# Substitutions in a nanobody against a Nocardiaceae AAA family ATPase

Target, an AAA family ATPase from Nocardiaceae: MIRVLVGPPCAGKSTYIAEHAEPGDTIVDFDALAKAFGSTAHHDTPLSMRRVVHAARHAAITQILMGRVENAWIIDTDPTRMMKAQYRRAGAEIVLLDPGLADCLQRAAEDNRPDWTADQIRRWYRMRKTA

Starting nanobody, numbered sequentially along the chain: DVQLVESGGGLVQPGGSLRLSCAASGFTSSILDMGWFRQAPGKEREFIGAIFLKTGLKYYAVSEKGRFTISRDNSKNTLYLQMNSLRPEDTAVYYCAAVTRPPRSMIDPASWAYWGQGTLVTVSS

Predicted starting complex, target first:
Amino acid sequence: MIRVLVGPPCAGKSTYIAEHAEPGDTIVDFDALAKAFGSTAHHDTPLSMRRVVHAARHAAITQILMGRVENAWIIDTDPTRMMKAQYRRAGAEIVLLDPGLADCLQRAAEDNRPDWTADQIRRWYRMRKTA
Amino acid sequence: DVQLVESGGGLVQPGGSLRLSCAASGFTSSILDMGWFRQAPGKEREFIGAIFLKTGLKYYAVSEKGRFTISRDNSKNTLYLQMNSLRPEDTAVYYCAAVTRPPRSMIDPASWAYWGQGTLVTVSS
Repeated sequence: MIRVLVGPPCAGKSTYIAEHAEPGDTIVDFDALAKAFGSTAHHDTPLSMRRVVHAARHAAITQILMGRVENAWIIDTDPTRMMKAQYRRAGAEIVLLDPGLADCLQRAAEDNRPDWTADQIRRWYRMRKTA
Repeated sequence: DVQLVESGGGLVQPGGSLRLSCAASGFTSSILDMGWFRQAPGKEREFIGAIFLKTGLKYYAVSEKGRFTISRDNSKNTLYLQMNSLRPEDTAVYYCAAVTRPPRSMIDPASWAYWGQGTLVTVSS
């Protein structure tokens, strides 16, 4: 089963996976990959490393969608129309984690996220209103 | 065992609002997630949304357009579904569901262990 968690930054996607994934499940999480590549930045991965992490994330998603693993979790904040179609073709479950704008902003502040995180959260909710 | 009882269904005009309730009893401390499904006449049960009780984290079907909101009271024994801007296609039996272990599928009814009897919502002019 492939599960895709969609939602704004600070929606709690990683926390949900930590409490619901079983041993052996494959987890694709940008921040976890950044840490594995040596990042010590708290949700503020340097630009040069971000390109490497995005490439690794894309390759992992590609293998998962080809059926290489039995169970997977993919964190995808705002998938494109093309990505949604690829997820559906692979038989993935797509769910939306939406704690609300105010709660996401509060979590970003409490977690000492970079200032640009709030702009990403507001943009995410704005984009959904215009859908 | 967990027992779930829905209430609040009824007849409502298009554009109206309705709030459904689900009362949980029994081994309620063992509940991990609670959620709402619906079944329109002649259709399969459809996932609406759920809440992860440990953190209060809410999640919804991607088809949800923001008209439905899940909440709970502070005791965590009652789940609510607030439905706004109701349309005739929202006519269905609405079910409360729960799991005590992580479901393999978040949206497939077969992965949810406990069910209420359902409450009918009819949206008609």

All structures and outcomes here came from computation, and none was measured experimentally.

1. With aspartate 33 to isoleucine and lysine 58 to arginine in place, the binder was predicted to fall far short of the starting design, our first reference. Its Asp33, in CDR1, had hydrogen-bonded to the target's helical Tyr16 and His20, while Lys58 in CDR2 had paired backbone to backbone with target Asp98. The variant could not be placed reliably. Arginine can keep a backbone bond, so I suspected the loss of the polar group at 33.

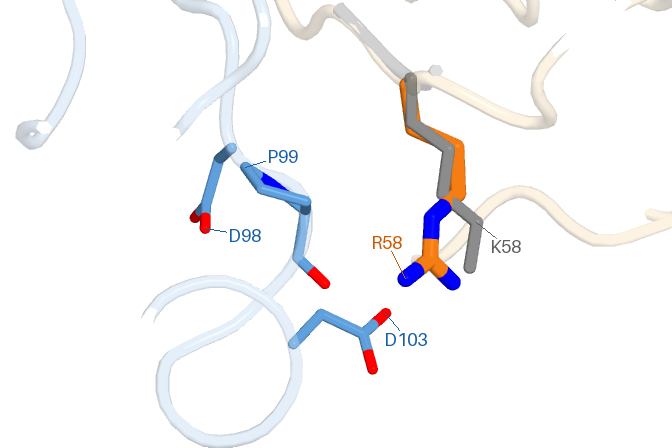
Lysine 58 to arginine, overlaid on the reference pose, with the old side chain gray, the new one orange, and target Asp98, Pro99 and Asp103 blue. The close-ups each come from a single predicted structure, whose polar contacts are dashed; the text counts only contacts that most of the models share.

2. Grafting aspartate 33 to proline and lysine 58 to arginine onto the reference greatly loosened its modelled grip. Again no dependable pose emerged. Proline cannot replace the hydrogen bonds to target Tyr16 and His20, and it may also have distorted CDR1.

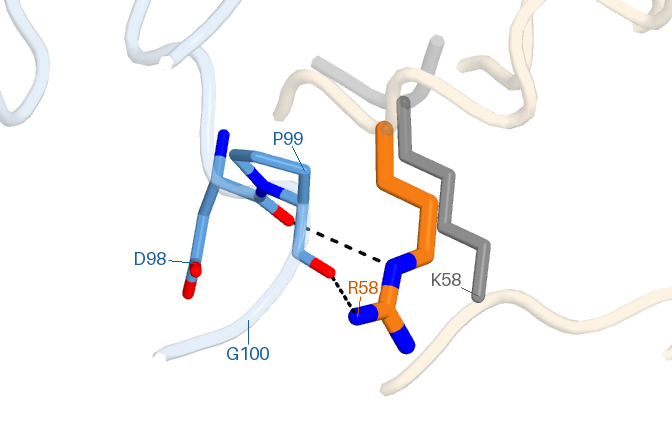
Lysine 58 to arginine, beside target Asp98, Pro99 and Gly100.

3. What aspartate 33 to tryptophan and methionine 106 to tryptophan did, basically, was cut predicted binding sharply. The binder's Met106, in CDR3, had nestled among target Arg3, Leu5, Tyr16 and Val95, with a backbone hydrogen bond to Glu93. Either bulky indole could have crowded its site, but the pose was too uncertain to tell.

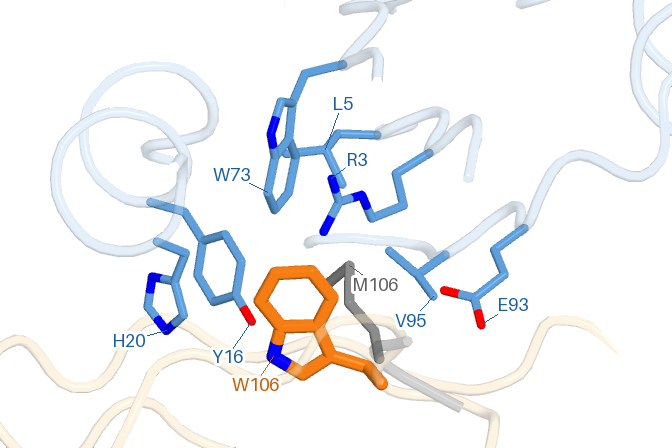
Methionine 106 to tryptophan, overlaid on the reference pose among target Arg3, Leu5, Tyr16, Trp73 and Val95.

4. Under aspartate 33 to valine and threonine 55 to histidine, computed binding was far worse. Thr55 in CDR2 had only grazed target Thr15, whereas valine at 33 removed a hydrogen-bonding group. That seemed the likelier culprit, although there was no trustworthy complex to inspect.

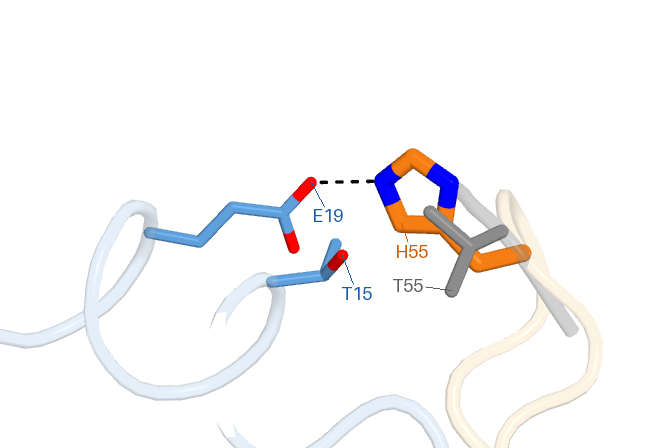
Threonine 55 to histidine, near target Thr15 and Glu19.

5. With aspartate 33 to histidine and methionine 106 to valine, the binder roughly matched the reference in the prediction and was not adopted. His33 lay against target Tyr16 and His20 and still hydrogen-bonded to the latter. Val106 kept the backbone bond to target Glu93 but gave up methionine's packing, and binder Tyr59 lost its bond to target Tyr16. The histidine ring and a new backbone bond from binder Ile107 to Glu93 may have compensated.

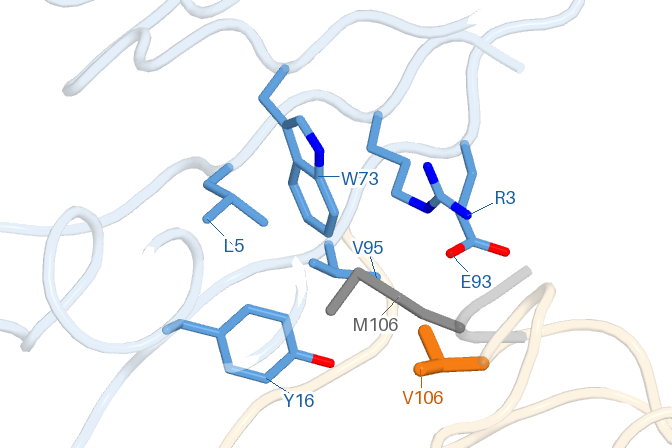
Methionine 106 to valine, facing target Arg3, Leu5, Tyr16, Glu93 and Val95.

6. Introducing proline 102 to threonine and methionine 106 to histidine weakened the predicted grip severely, leaving no convincing pose. In CDR3, Pro102 had rested on target His20, and Met106 on a largely nonpolar patch. The pair plausibly made the loop floppier while putting a polar ring where a greasy chain had fitted.

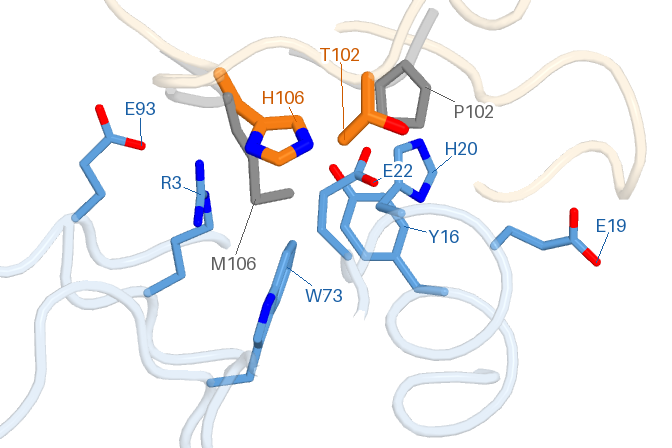
Proline 102 to threonine and methionine 106 to histidine, with target Arg3, Tyr16, His20 and Glu93.

7. The net effect of proline 102 to methionine and arginine 104 to lysine was to reduce expected binding. The binder's Arg104 had made a backbone hydrogen bond to target Arg3, which lysine could in principle retain. Losing the rigid proline against target His20 may have mattered more, but the variant's placement was unreliable.

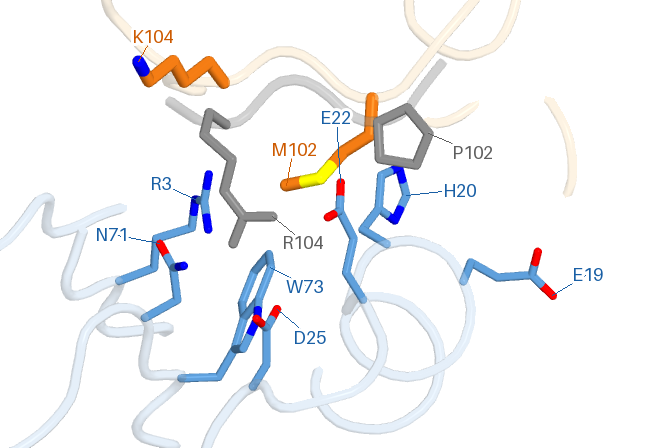
Proline 102 to methionine and arginine 104 to lysine, near target Arg3, His20 and Glu22.

8. Under phenylalanine 52 to serine, predicted binding was essentially unaffected, and the reference stood. The CDR2 ring had covered target Tyr16, Glu19 and His20, whereas serine hydrogen-bonded to Glu19. Binder Lys54 lost its salt bridge to Glu19 and Asp33 its bond to Tyr16. The serine bond, with new packing from binder Leu32 and Leu57 on the same helix, apparently made up the difference.

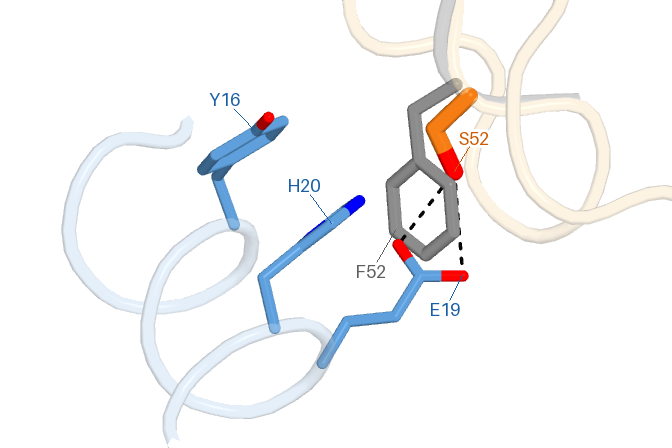
Phenylalanine 52 to serine, against target Tyr16, Glu19 and His20.

9. With lysine 58 to proline and arginine 104 to serine in place, the binder was predicted to outperform the reference by a wide margin, and replaced it. Pro58 kept the backbone pairing with target Asp98 and added packing against Pro99, while neighbouring binder Tyr59 reached target Val95. Ser104 preserved the backbone bond to target Arg3. Proline may have stiffened CDR2 in a suitable shape, though neither substitution was tested alone.

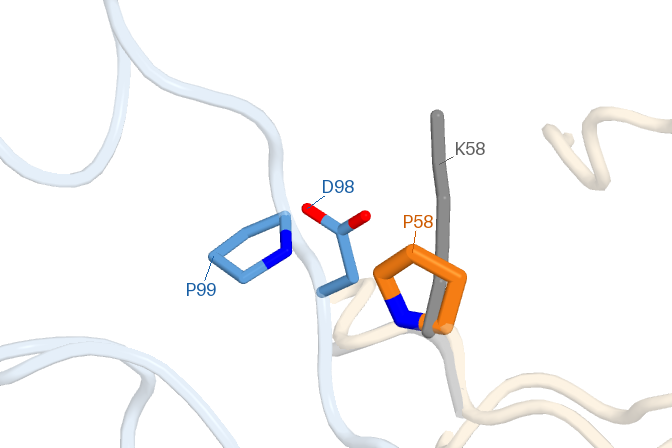
Lysine 58 to proline, beside target Asp98 and Pro99.

10. Grafting leucine 57 to isoleucine onto this reference improved its modelled grip, and the substitution was kept. The CDR2 side chain still met target Leu97 and Pro99 but exchanged Gly12 and Tyr16 for Ala11 and Arg107, and binder Pro58 settled against target Asp98. As the two residues are isomers, the gain presumably came from shape, with branching nearer the backbone suiting this spot.

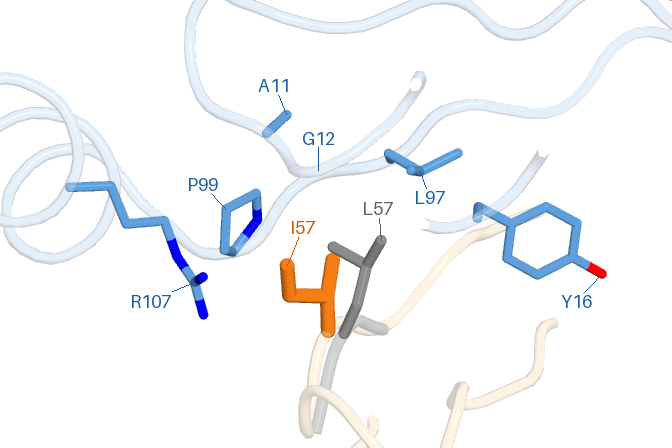
Leucine 57 to isoleucine, among target Ala11, Gly12, Tyr16, Leu97, Pro99 and Arg107.

11. What phenylalanine 52 to tryptophan and serine 104 to arginine did was leave computed binding about where it was, so the pair was not retained. Trp52 extended the helix contact to target Thr15, but Arg104 merely brushed the target, without the bond to its Arg3. The binder also lost the Lys54 salt bridge and some Ile57 packing, perhaps cancelling any benefit of the larger ring.

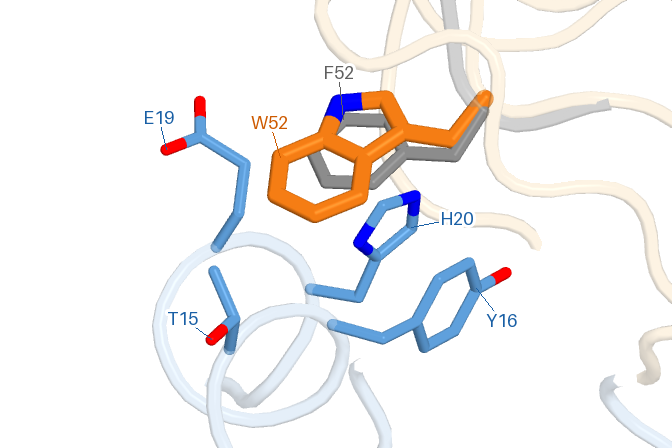
Phenylalanine 52 to tryptophan, with target Thr15, Tyr16, Glu19 and His20.

12. Under leucine 53 to tryptophan and serine 104 to arginine, predicted binding was better, and this became the reference. Neither residue at CDR2 position 53 touched the target consistently, and Arg104 only skimmed target Met1 and Arg3 where serine had made a backbone bond. Binder Phe52 gained target Thr15, while Ile57 lost target Leu97. These contacts did not explain the improvement.

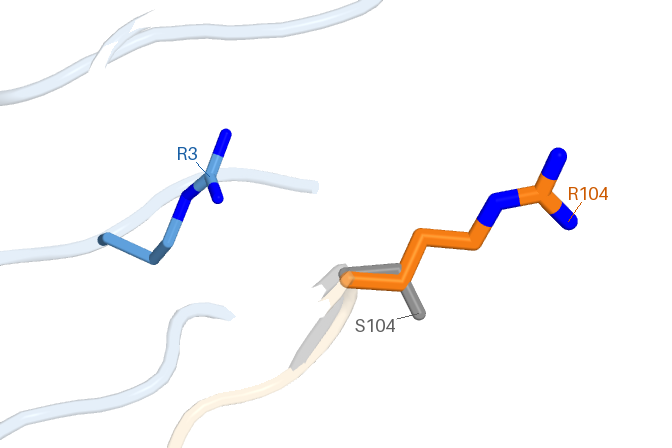
Serine 104 to arginine, near target Arg3.

13. Carrying leucine 32 to isoleucine and serine 105 to isoleucine, the binder badly underperformed the reference in the calculation. Position 32 in CDR1 largely withdrew from target His20, and position 105 in CDR3 traded its hydrogen bond to target Glu93 for contact with Met1. Binder Met106 also left target Leu5. New contacts from Met106 and Ile107 to Glu93 were seemingly poor compensation.

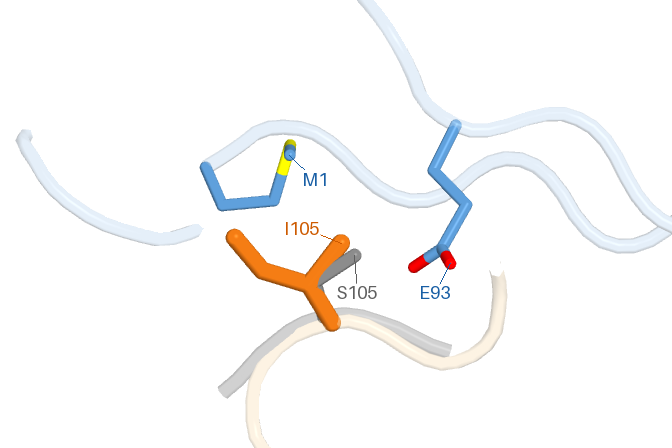
Serine 105 to isoleucine, with target Met1 and Glu93.

14. Putting aspartate 33 to glutamate and isoleucine 107 to threonine into the reference loosened its predicted grip. Locally things looked fine: Glu33 kept the bonds to target Tyr16 and His20, and Thr107 in CDR3 added hydrogen bonds to target Glu93, where isoleucine had only packed. However, binder Phe52 lost target Thr15 and Met106 lost target Leu5, so the new residues may have been accommodated at the expense of nearby packing.

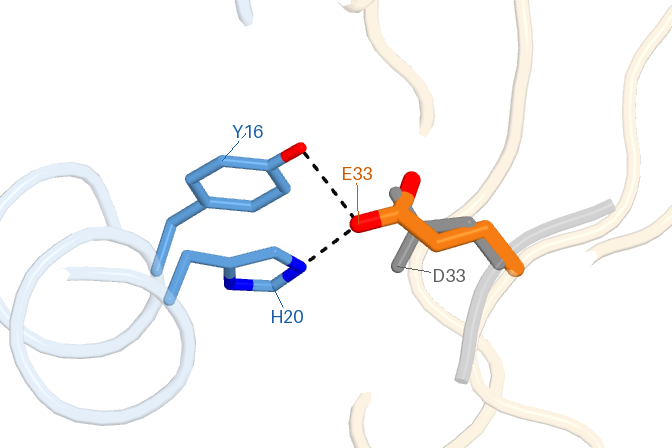
Aspartate 33 to glutamate, facing target Tyr16 and His20.

15. Together, arginine 104 to aspartate and serine 105 to asparagine reduced expected binding drastically, with no credible pose. The binder's Arg104 had hardly engaged the target, but Ser105 had bonded to target Glu93. Asparagine may have fitted that bond poorly, and an added negative charge near the glutamate could also have hurt.

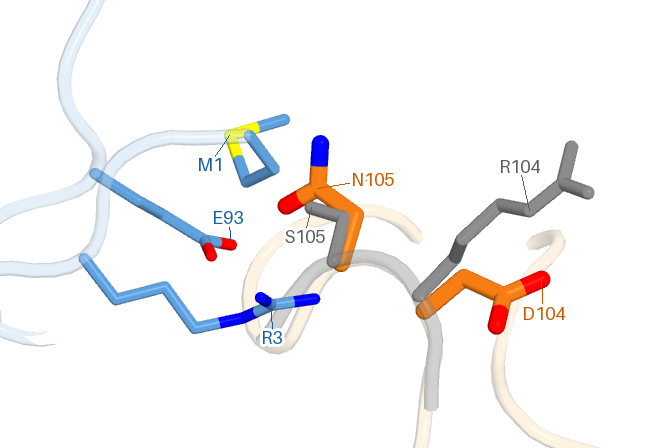
Arginine 104 to aspartate and serine 105 to asparagine, near target Met1, Arg3 and Glu93.

16. Under aspartate 33 to histidine and methionine 106 to leucine, modelled binding was far worse. His33 again bonded to target His20 but not Tyr16, and the branched Leu106 retained target Tyr16 and Val95 while losing Arg3 and Leu5. Binder Leu32, Phe52 and Tyr59 also shed helix contacts. Step 5 had tolerated a greater loss of packing at 106, on an earlier reference, so that loss alone was not a sufficient explanation.

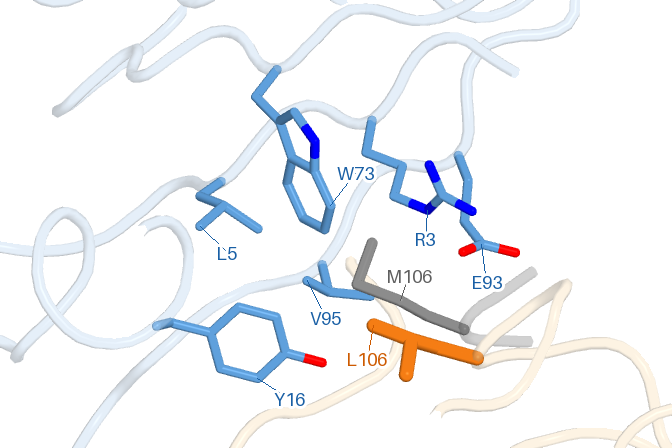
Methionine 106 to leucine, among target Arg3, Leu5, Tyr16 and Val95.

17. With only aspartate 33 to alanine, the binder was predicted to fall far below the reference and could not be positioned with confidence. A methyl group cannot hydrogen-bond to target Tyr16 or His20. This step isolated position 33, supporting the suspicion that losing those bonds had contributed in steps 1 to 4.

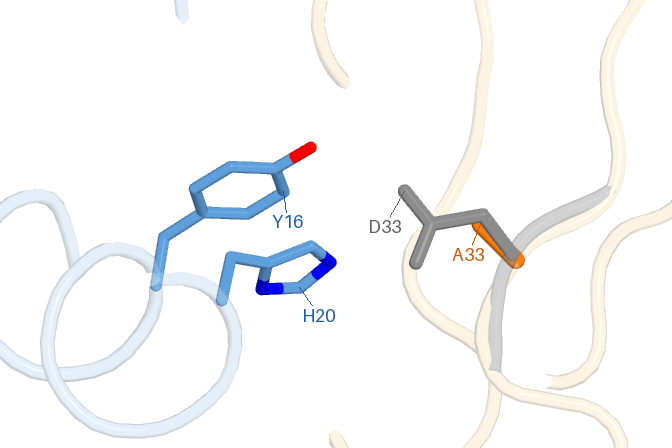
Aspartate 33 to alanine, overlaid on the reference pose beside target Tyr16 and His20.

18. Grafting arginine 104 to lysine and methionine 106 to aspartate onto the reference greatly loosened its computed grip, and no reliable pose remained. Lysine was a mild change at a marginal contact. More likely, a short carboxylate was ill suited to replace methionine against target Leu5, Tyr16 and Val95, where it would have to shed its water.

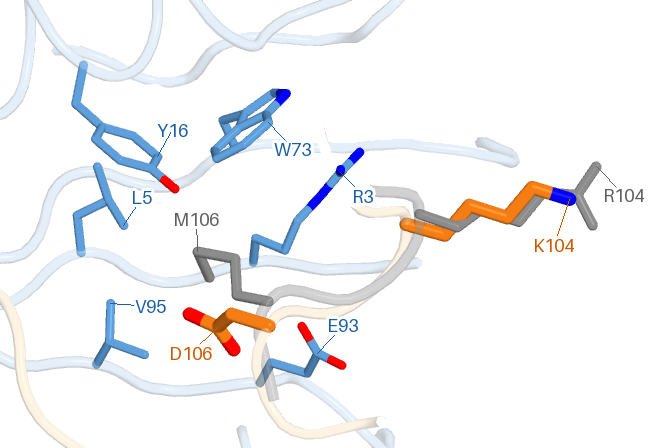
Arginine 104 to lysine and methionine 106 to aspartate, overlaid on the reference pose with target Arg3, Leu5, Tyr16, Glu93 and Val95.

The best design was that of step 12, with a confidently modelled interface and far better predicted binding than the start. It carried leucine 53 to tryptophan, leucine 57 to isoleucine and lysine 58 to proline, position 104 having returned to arginine.

Its sequence: DVQLVESGGGLVQPGGSLRLSCAASGFTSSILDMGWFRQAPGKEREFIGAIFWKTGIPYYAVSEKGRFTISRDNSKNTLYLQMNSLRPEDTAVYYCAAVTRPPRSMIDPASWAYWGQGTLVTVSS

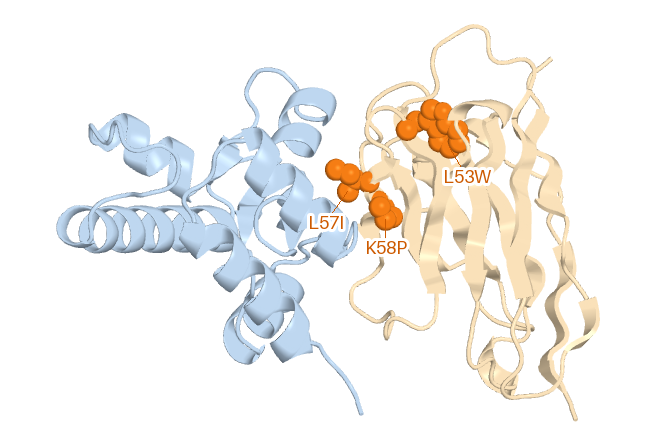
The whole final complex, with the target pale blue, the binder pale orange, and side chains that differ from the start as orange spheres.

Against the target's helix, the predictions favored a short hydrogen-bonding side chain at binder position 33, preferably aspartate, facing Tyr16 and His20. Binder Leu32, Phe52, Tyr59 and Pro102 packed around it, with position 52 tolerating serine and, in a paired change, tryptophan. Along target Leu96 to Pro99, they favored backbone pairing through binder positions 58 and 60, with a β-branched isoleucine at 57 and a rigid proline at 58. The proline, like Trp53, was only introduced as part of a pair.

In CDR3, the predictions favored a long, flexible, nonpolar Met106 against target Leu5, Tyr16 and Val95, and a small polar Ser105 for target Glu93, while position 104 accepted serine or arginine. They argued against nonpolar residues at 33 and, on paired evidence only, against aromatic or charged residues at 106, larger ones at 105, and replacing Pro102. Extra hydrogen bonds did not ensure better predicted binding when neighbouring packing was lost.